Client: A proline sits in a loop at this site, with a phenylalanine and a tyrosine on nearby strands. The target is a bacterial pyrrolo-quinoline quinone repeat domain-containing protein: MYVYLSSPVVGQGTVYFTSGDGNLYALDATSGELRWKFHIGDVAHSSPALSDGTVYFGSWDTFFYAVDAATGKEKWRFKGGDDPLIHNHVGFQSSPSIAFGVVYTGCRNSNVYALDTVTGKEKWRFNIQ

My starting nanobody, numbered sequentially along its chain, is: QVQLQESGGGLVQPGGSLRLSCAASGSISDVLALGWYRQAPGKQREPVAISTIGAGAAYAEPVKGRFTISRDNAQNKVYLQMNSLKPEDTAVYYCWLFRSGSTKSSWGQGTQVTVSS

Predicted structure:
């Protein structure tokens, strides 16, 4: 079992956080009122990342998600590959990093993925063992 | 509805420390997020430190490395340890939490922190 670090992110008057109840929440940062929530298929322990109006986060449901920051609507999702050597969890658990139109994220299948921020299509992957 | 009551505010010199405490009227062990906000004179209320269940904490940039959020689930208390206080930290500090199934957050009444020589 890996230790996961997940923290809220604040941007443009909104607090975003993933929750063990299977949702990504967006709250108005001043009033604390729920702006939207996005239901995921499993637990999300990944810290969300906010860039250019999109919230990026991974889930134990084996998908990596991009969600519109204002509306909570899914822009795309990317399915990570299976790891035949690991039976318990296959999913995205590391916090994503964004640079130059690419989002980088680690998966429990030992791959780092580079995904296009607009389309979610894989540009490359790198196996770290 | 969970009620929140802050304490521990006051007047402190620059460089000093304070520990804010927030008593909750109900269990905090299963809330989705909790933390501290502040409102300085003439400014909007802003998040200072936010902790999520099962996760780490996020801090506003001006307080990173100086403030630490913690909780005591058995006592239903939330804390903010504030070190190396600066005049810019002068504000009313509010305890805050958000529960599953709610559309609204719960807020405390606030406690004044004044950093002045």
């Amino acid at each position: 079992m890996y230790v996961y670090l997940s923290s809220p992110v604040v941007g443009q008057g909104t607090v975003y956080f993933t929750s063990g109840d299977g949702n990504l929440y967006a709250l108005d940062a001043t009033s604390g009122e729920l702006r939207w929530k996005f239901h995921i298929g499993d637990v999300a322990h990944s810290s969300p990342a906010l860039s250019d109006g999109t919230v990026y986060f991974g889930s134990w449901d084996t998908f990596f998600y991009a969600v519109d920051a204002a509306t909570g609507k899914e822009k795309w999702r990317f399915k990570g590959g299976d790891d035949p050597l690991i039976h318990n969890h296959v999913g995205f658990q590391s916090s994503p990093s964004i640079a130059f139109g690419v989002v980088y994220t680690g998966c429990r299948n030992s791959n780092v993925y580079a995904l296009d921020t607009v389309t979610g299509k894989e540009k490359w992957r790198f196996n770290i063992q | 509805q969970v009620q929140l009551q802050e304490s521990g505010g006051g007047l402190v010199q620059p460089g000093g420390s304070l520990r804010l405490s927030c008593a909750a009227s109900g269990s905090i062990s299963d809330v989705l997020a909790l933390g501290w906000y502040r409102q300085a004179p003439g400014k909007q209320r802003e998040p200072v430190a936010i902790s999520t269940i099962g996760a780490g904490a996020a801090y506003a940039e001006p307080v990173k490395g100086r403030f630490t959020i913690s909780r005591d689930n058995a006592q239903n208390k939330v804390y903010l340890q504030m070190n190396s206080l600066k005049p810019e930290d002068t504000a009313v500090y509010y305890c805050w939490l958000f529960r599953s199934g709610s559309t609204k957050s719960s807020w405390g009444q606030g406690t004044q922190v004044t950093v002045s020589s």

Consultant: Every structure and outcome here is a computed prediction, with no assay behind it. Each step is compared with the template, the best design so far.

Client: Would ordering the nanobody with Ala33 to Lys and Phe98 to Tyr give me a better binder?

Consultant: No, a far worse one is predicted, with no reliable pose. Ala33 in CDR1 rests on target Phe17, and Phe98 in CDR3 on target Tyr25, Leu27 and Leu34. A charge or a hydroxyl may be costly to bury on this greasy surface.

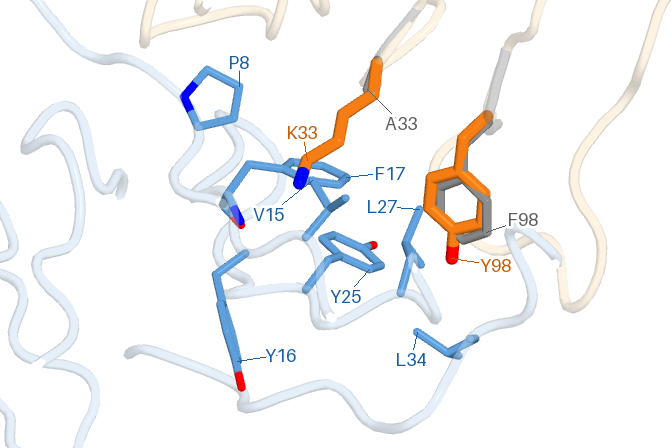
Phe98 to Tyr and Ala33 to Lys overlaid on the earlier pose, with old side chains gray, new ones orange, and target residues including Phe17, Tyr25 and Leu27 blue. Dashes in these pictures mark polar contacts in a single prediction; a bond that most other predictions lack is treated as absent in the text.

Client: With Ala57 to Tyr and Phe98 to Leu, does the binder become less sticky?

Consultant: Yes, much less, by prediction, and its placement is uncertain. Ala57 in CDR2 only grazes target Ser7 and Pro8. Tyrosine might crowd that loop, or leucine might cover less of the patch under Phe98.

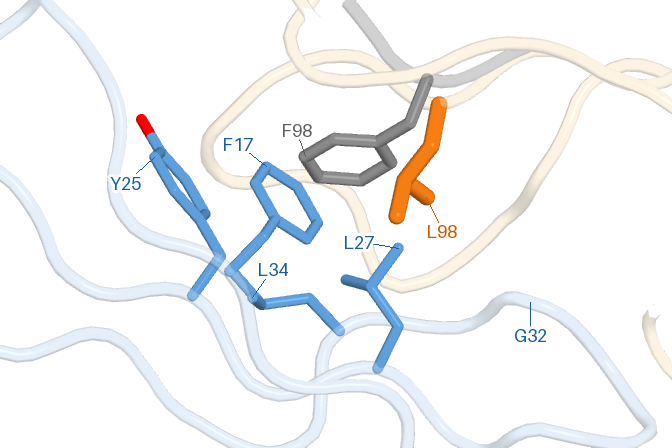
Phe98 to Leu overlaid on the earlier pose, near target Tyr25, Leu27 and Leu34.

Client: Gain, loss or no change from Ala55 to Asn and Ala58 to Phe?

Consultant: A predicted gain, so both CDR2 substitutions enter the template. Ala58 touches target Pro8, while Phe58 reaches target Val10 as well, plausibly burying more nonpolar surface. Position 55 goes from no steady contact to brushing target Leu5. Either could contribute.

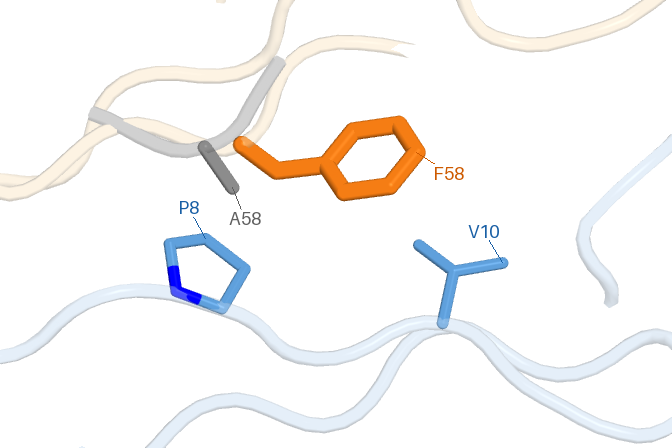
Ala58 to Phe beside target Pro8 and Val10.

Client: True or false: Gly54 to Ser with Phe58 to Tyr strengthens binding.

Consultant: False; predicted binding is essentially unchanged, and the template stays. Gly54 skims target Val3, Tyr4 and Leu5, whereas serine hydrogen-bonds to the backbone of target Ser6. Tyr58 keeps the ring contacts with target Pro8 and Val10. The new bond may merely replace one to water.

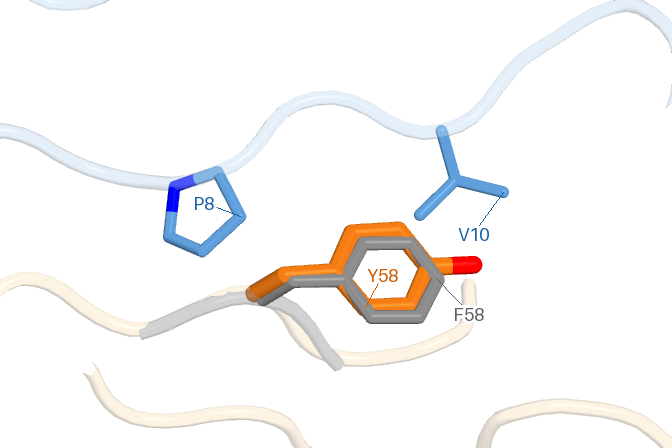
Phe58 to Tyr beside target Pro8 and Val10.

Client: What's the likely effect of Ala57 to Ser and Phe58 to Met?

Consultant: Likely a large loss, with no dependable pose. The template's Ala57 bonds to target Ser7 through its backbone, which serine could also do. Flexible methionine may be a poor substitute for a flat ring against target Pro8 and Val10, though neither substitution is isolated.

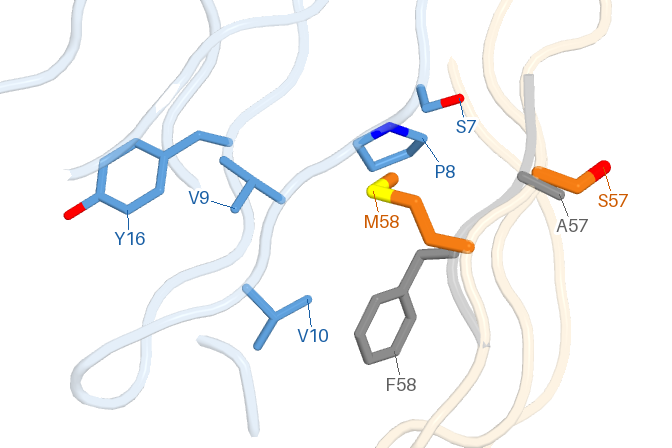
Phe58 to Met and Ala57 to Ser overlaid on the earlier pose, near target Ser7, Pro8 and Val10.

Client: Would Gly54 to Met with Trp96 to Gln give me a better binder?

Consultant: No, the prediction is far worse and the pose unresolved. Trp96 in CDR3 lies against target Leu27, and glutamine offers much less hydrophobic surface. Methionine may also need room that Gly54 does not, beside target Leu5.

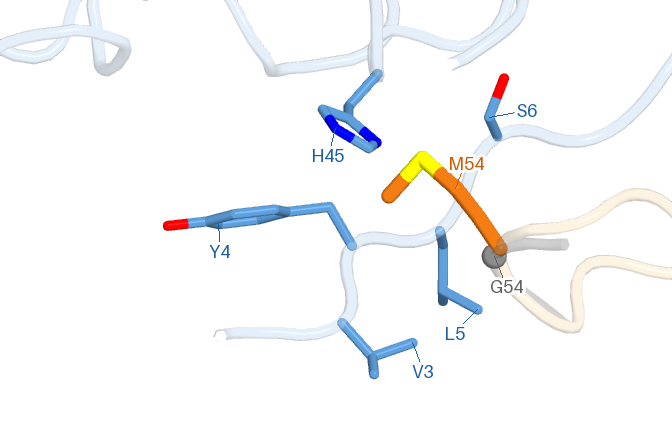
Gly54 to Met overlaid on the earlier pose, near target Val3, Tyr4 and Leu5.

Client: Does the binder lose stickiness with Ser100 to Gly and Ser105 to Asn?

Consultant: Yes, a great deal in the model, which finds no convincing pose. Ser100 hardly meets target Asp21 and Tyr25, but Ser105 sits against target Gly32 and bonds to its backbone. Asparagine may be too long there, or glycine may loosen CDR3.

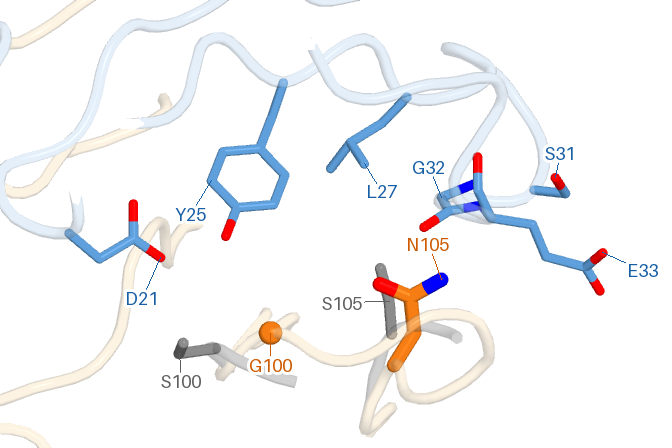
Ser105 to Asn and Ser100 to Gly overlaid on the earlier pose, near target Asp21, Tyr25 and Gly32.

Client: Thr52 to Val and Ser100 to Lys: gain, loss or no change?

Consultant: A computed gain, and both join the template. Valine gives up threonine's bond to the backbone of target Ser6 but stays against target Pro8 and Phe17. The binder's Asn55 now bonds to the backbones of target Ser6 and Thr18, while its Leu32 leaves target Phe17. Lys100 settles against target Asp21, where opposite charges may help. The credit cannot be divided.

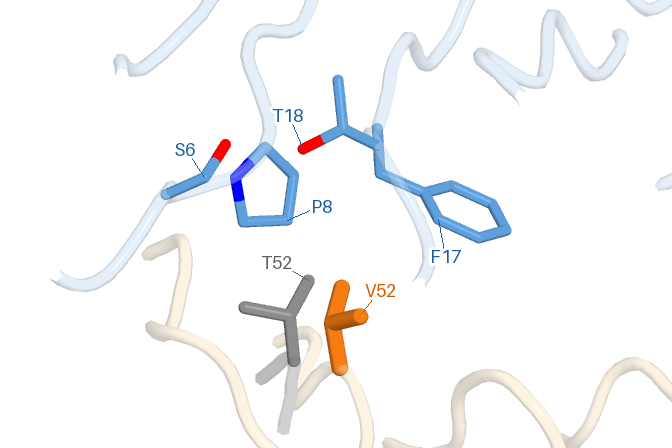
Thr52 to Val among target Ser6, Pro8, Phe17 and Thr18.

Client: True or false: Leu32 to Tyr with Asn55 to Phe improves binding.

Consultant: False; predicted binding is much weaker, without a trustworthy pose. Leu32 in CDR1 fits against target Asp21 and Tyr25, where a ring may be too bulky. Phenylalanine cannot make the side-chain hydrogen bonds that asparagine offers the target backbone.

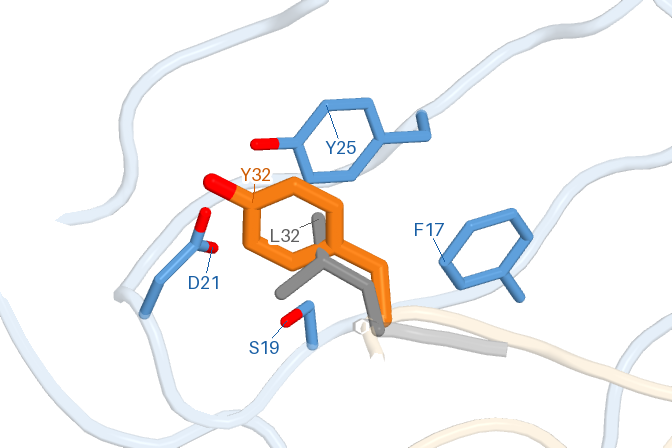
Leu32 to Tyr overlaid on the earlier pose, near target Phe17, Asp21 and Tyr25.

Client: What should I expect from Phe58 to Ile and Trp96 to Thr?

Consultant: Expect a large loss. Ile58 still touches target Pro8 and Val10, but Thr96 no longer reaches target Leu27. The binder's Tyr37 gains a bond to target Ala29, while its Pro47, Ile50 and Ala57 lose contacts with target Val10, Pro8 and Ser7, respectively. This suggests the interface shifts.

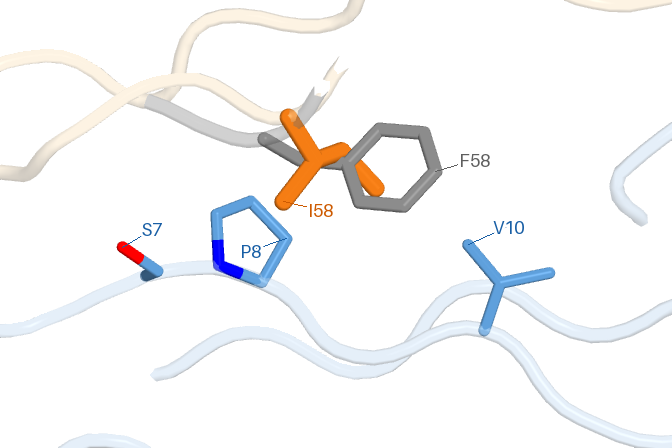
Phe58 to Ile beside target Ser7, Pro8 and Val10.

Client: Would ordering Phe98 to Ala with Ser105 to Asn improve on the template?

Consultant: No, it is predicted to be far worse, with no settled pose. Alanine cannot span target Tyr25, Leu27 and Leu34, and asparagine may disturb the close approach to target Gly32. Either could be enough.

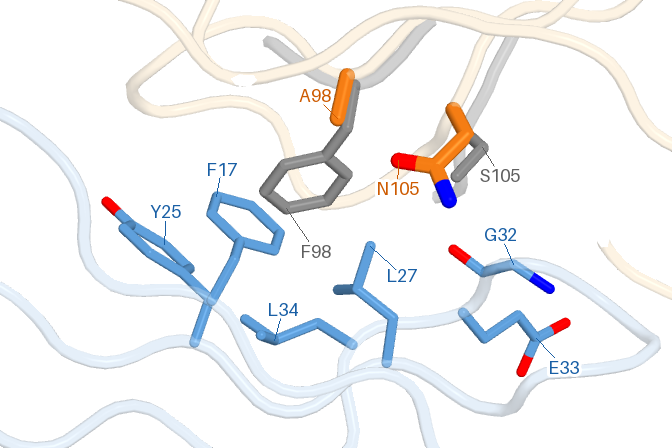
Phe98 to Ala and Ser105 to Asn overlaid on the earlier pose, near target Tyr25, Leu27, Gly32 and Leu34.

Client: Is the binder less sticky with Ile50 to Met and Asn55 to Trp?

Consultant: Yes, far less in the prediction, and no pose is convincing. Ile50 in CDR2 nestles against target Pro8 and Val15, a fit that unbranched methionine may not reproduce. Tryptophan probably overfills the polar spot by target Ser6 and Thr18.

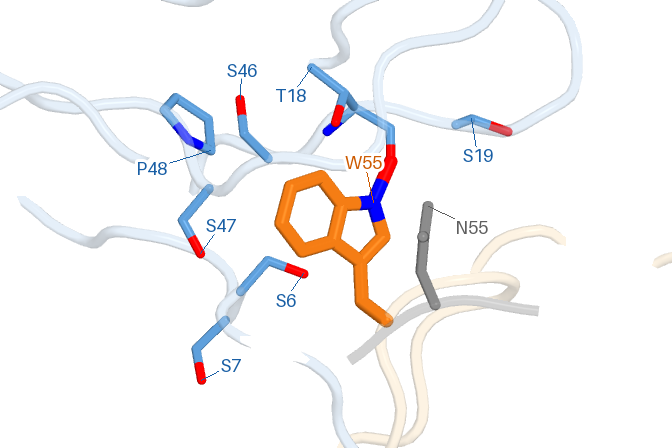
Asn55 to Trp near target Ser6, Thr18 and Ser19.

Client: Gain, loss or no change from Gly56 to Ala and Ser105 to Thr?

Consultant: A predicted loss. Ala56 keeps glycine's backbone bond with target Ser6, but the binder's Asn55 and Ala57 lose bonds to that loop, and its Ile50 leaves target Pro8. Thr105 bonds to the backbone of target Ser31 instead of Gly32. New contacts from binder Tyr37 to target Ala29 and Thr30 apparently fail to compensate.

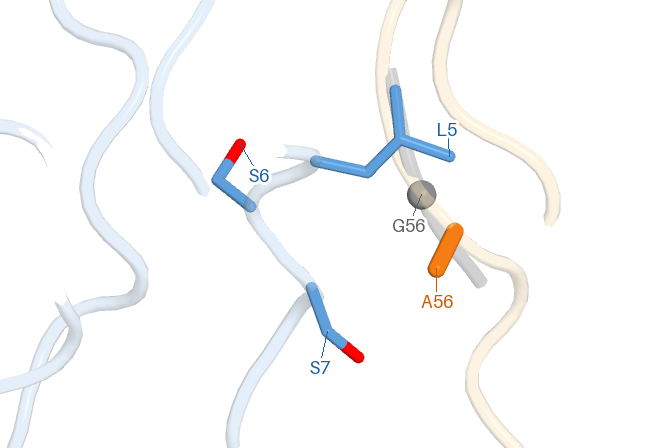
Gly56 to Ala beside target Leu5, Ser6 and Ser7.

Client: True or false: Val52 to Thr with Phe58 to Ala strengthens binding.

Consultant: False; modelled binding is much weaker. Both restore starting residues. Thr52 regains its bond to the backbone of target Ser6, while the binder's Asn55 and Gly56 lose their bonds to the target, hinting at competition for that loop. Ala58 keeps target Pro8 but falls short of Val10.

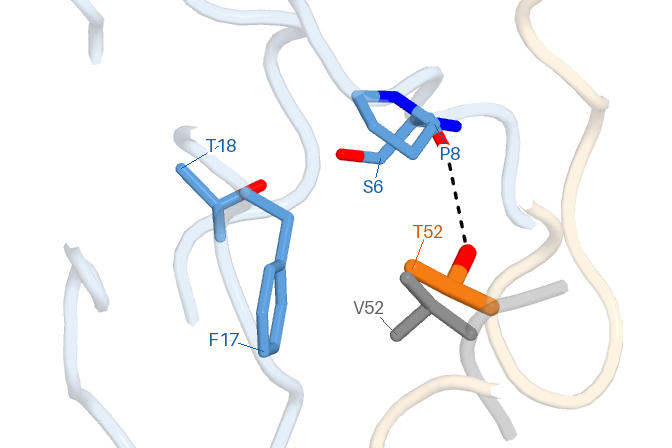
Val52 to Thr among target Ser6, Pro8, Phe17 and Thr18.

Client: What's the likely effect of Phe58 to Tyr and Trp96 to Asn?

Consultant: Likely a large loss. Neither new residue holds a steady contact, so their grip on target Pro8, Val10 and Leu27 is gone. The binder's Leu32, Asn55 and Ala57 lose contacts too. Tyr58 is tolerated in the earlier step with Ser54, which points toward the missing tryptophan.

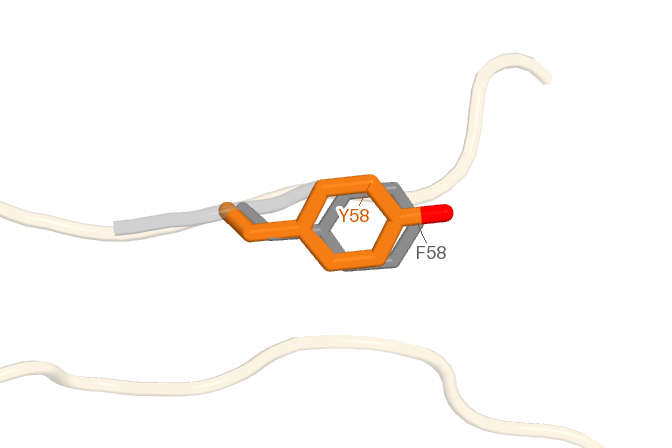
Phe58 to Tyr with the old binder laid onto the new pose, and no target residue near enough to draw.

Client: Would Leu32 to Phe with Asn55 to Leu give me a better binder?

Consultant: No, a far worse one is predicted, with no reliable pose. Leucine is close to asparagine in size but has no amide to offer target Ser6 and Thr18, so polarity may matter there. Phe32 could also crowd target Asp21 and Tyr25.

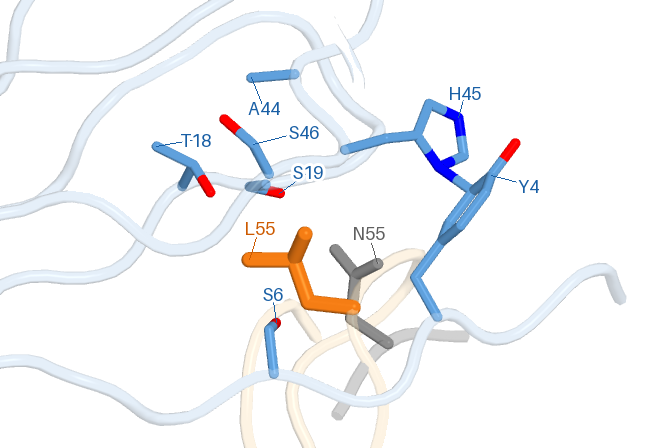
Asn55 to Leu near target Ser6, Thr18 and Ser19.

Client: With Val52 to Asp and Gly54 to Thr, does stickiness fall?

Consultant: Yes, it is predicted to fall, and the binder adopts a different pose. Asp52 bonds to target Tyr104, and both new residues touch target Trp124. The original site probably resists a charge where valine meets target Pro8 and Phe17.

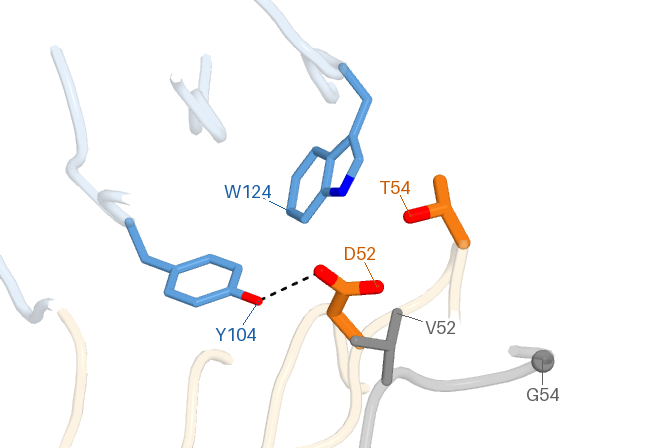
Val52 to Asp and Gly54 to Thr near target Tyr104 and Trp124, with the old binder laid onto the new pose.

Client: Which design comes out best?

Consultant: The template carrying Thr52 to Val, Ala55 to Asn, Ala58 to Phe and Ser100 to Lys. It is predicted to bind far better than the start, with moderate confidence in its interface: QVQLQESGGGLVQPGGSLRLSCAASGSISDVLALGWYRQAPGKQREPVAISVIGNGAFYAEPVKGRFTISRDNAQNKVYLQMNSLKPEDTAVYYCWLFRKGSTKSSWGQGTQVTVSS

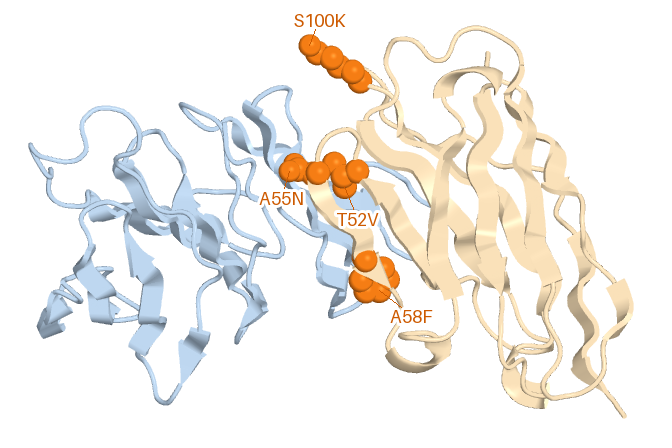
The final complex, with the target pale blue, the binder pale orange and the changed side chains as orange spheres.

Client: What does this target want from a binder?

Consultant: The predictions favor hydrophobic cover over two patches. The binder's Ile50, Val52 and a ring at 58 cover target Pro8, Val10, Val15 and Phe17, while its Trp96 and Phe98 cover target Tyr25, Leu27 and Leu34. Around these, they favor compact residues that bond to the target backbone: Asn55 and Gly56 at target Ser6, and Ser105 at target Gly32. They also favor Lys100 beside target Asp21.

Substitutions come in pairs, so individual assignments remain inferences. The predictions argue against charges at binder positions 33 and 52, rings at 32, hydrophobic residues at 55, larger residues at 105, and replacing Trp96 or Phe98.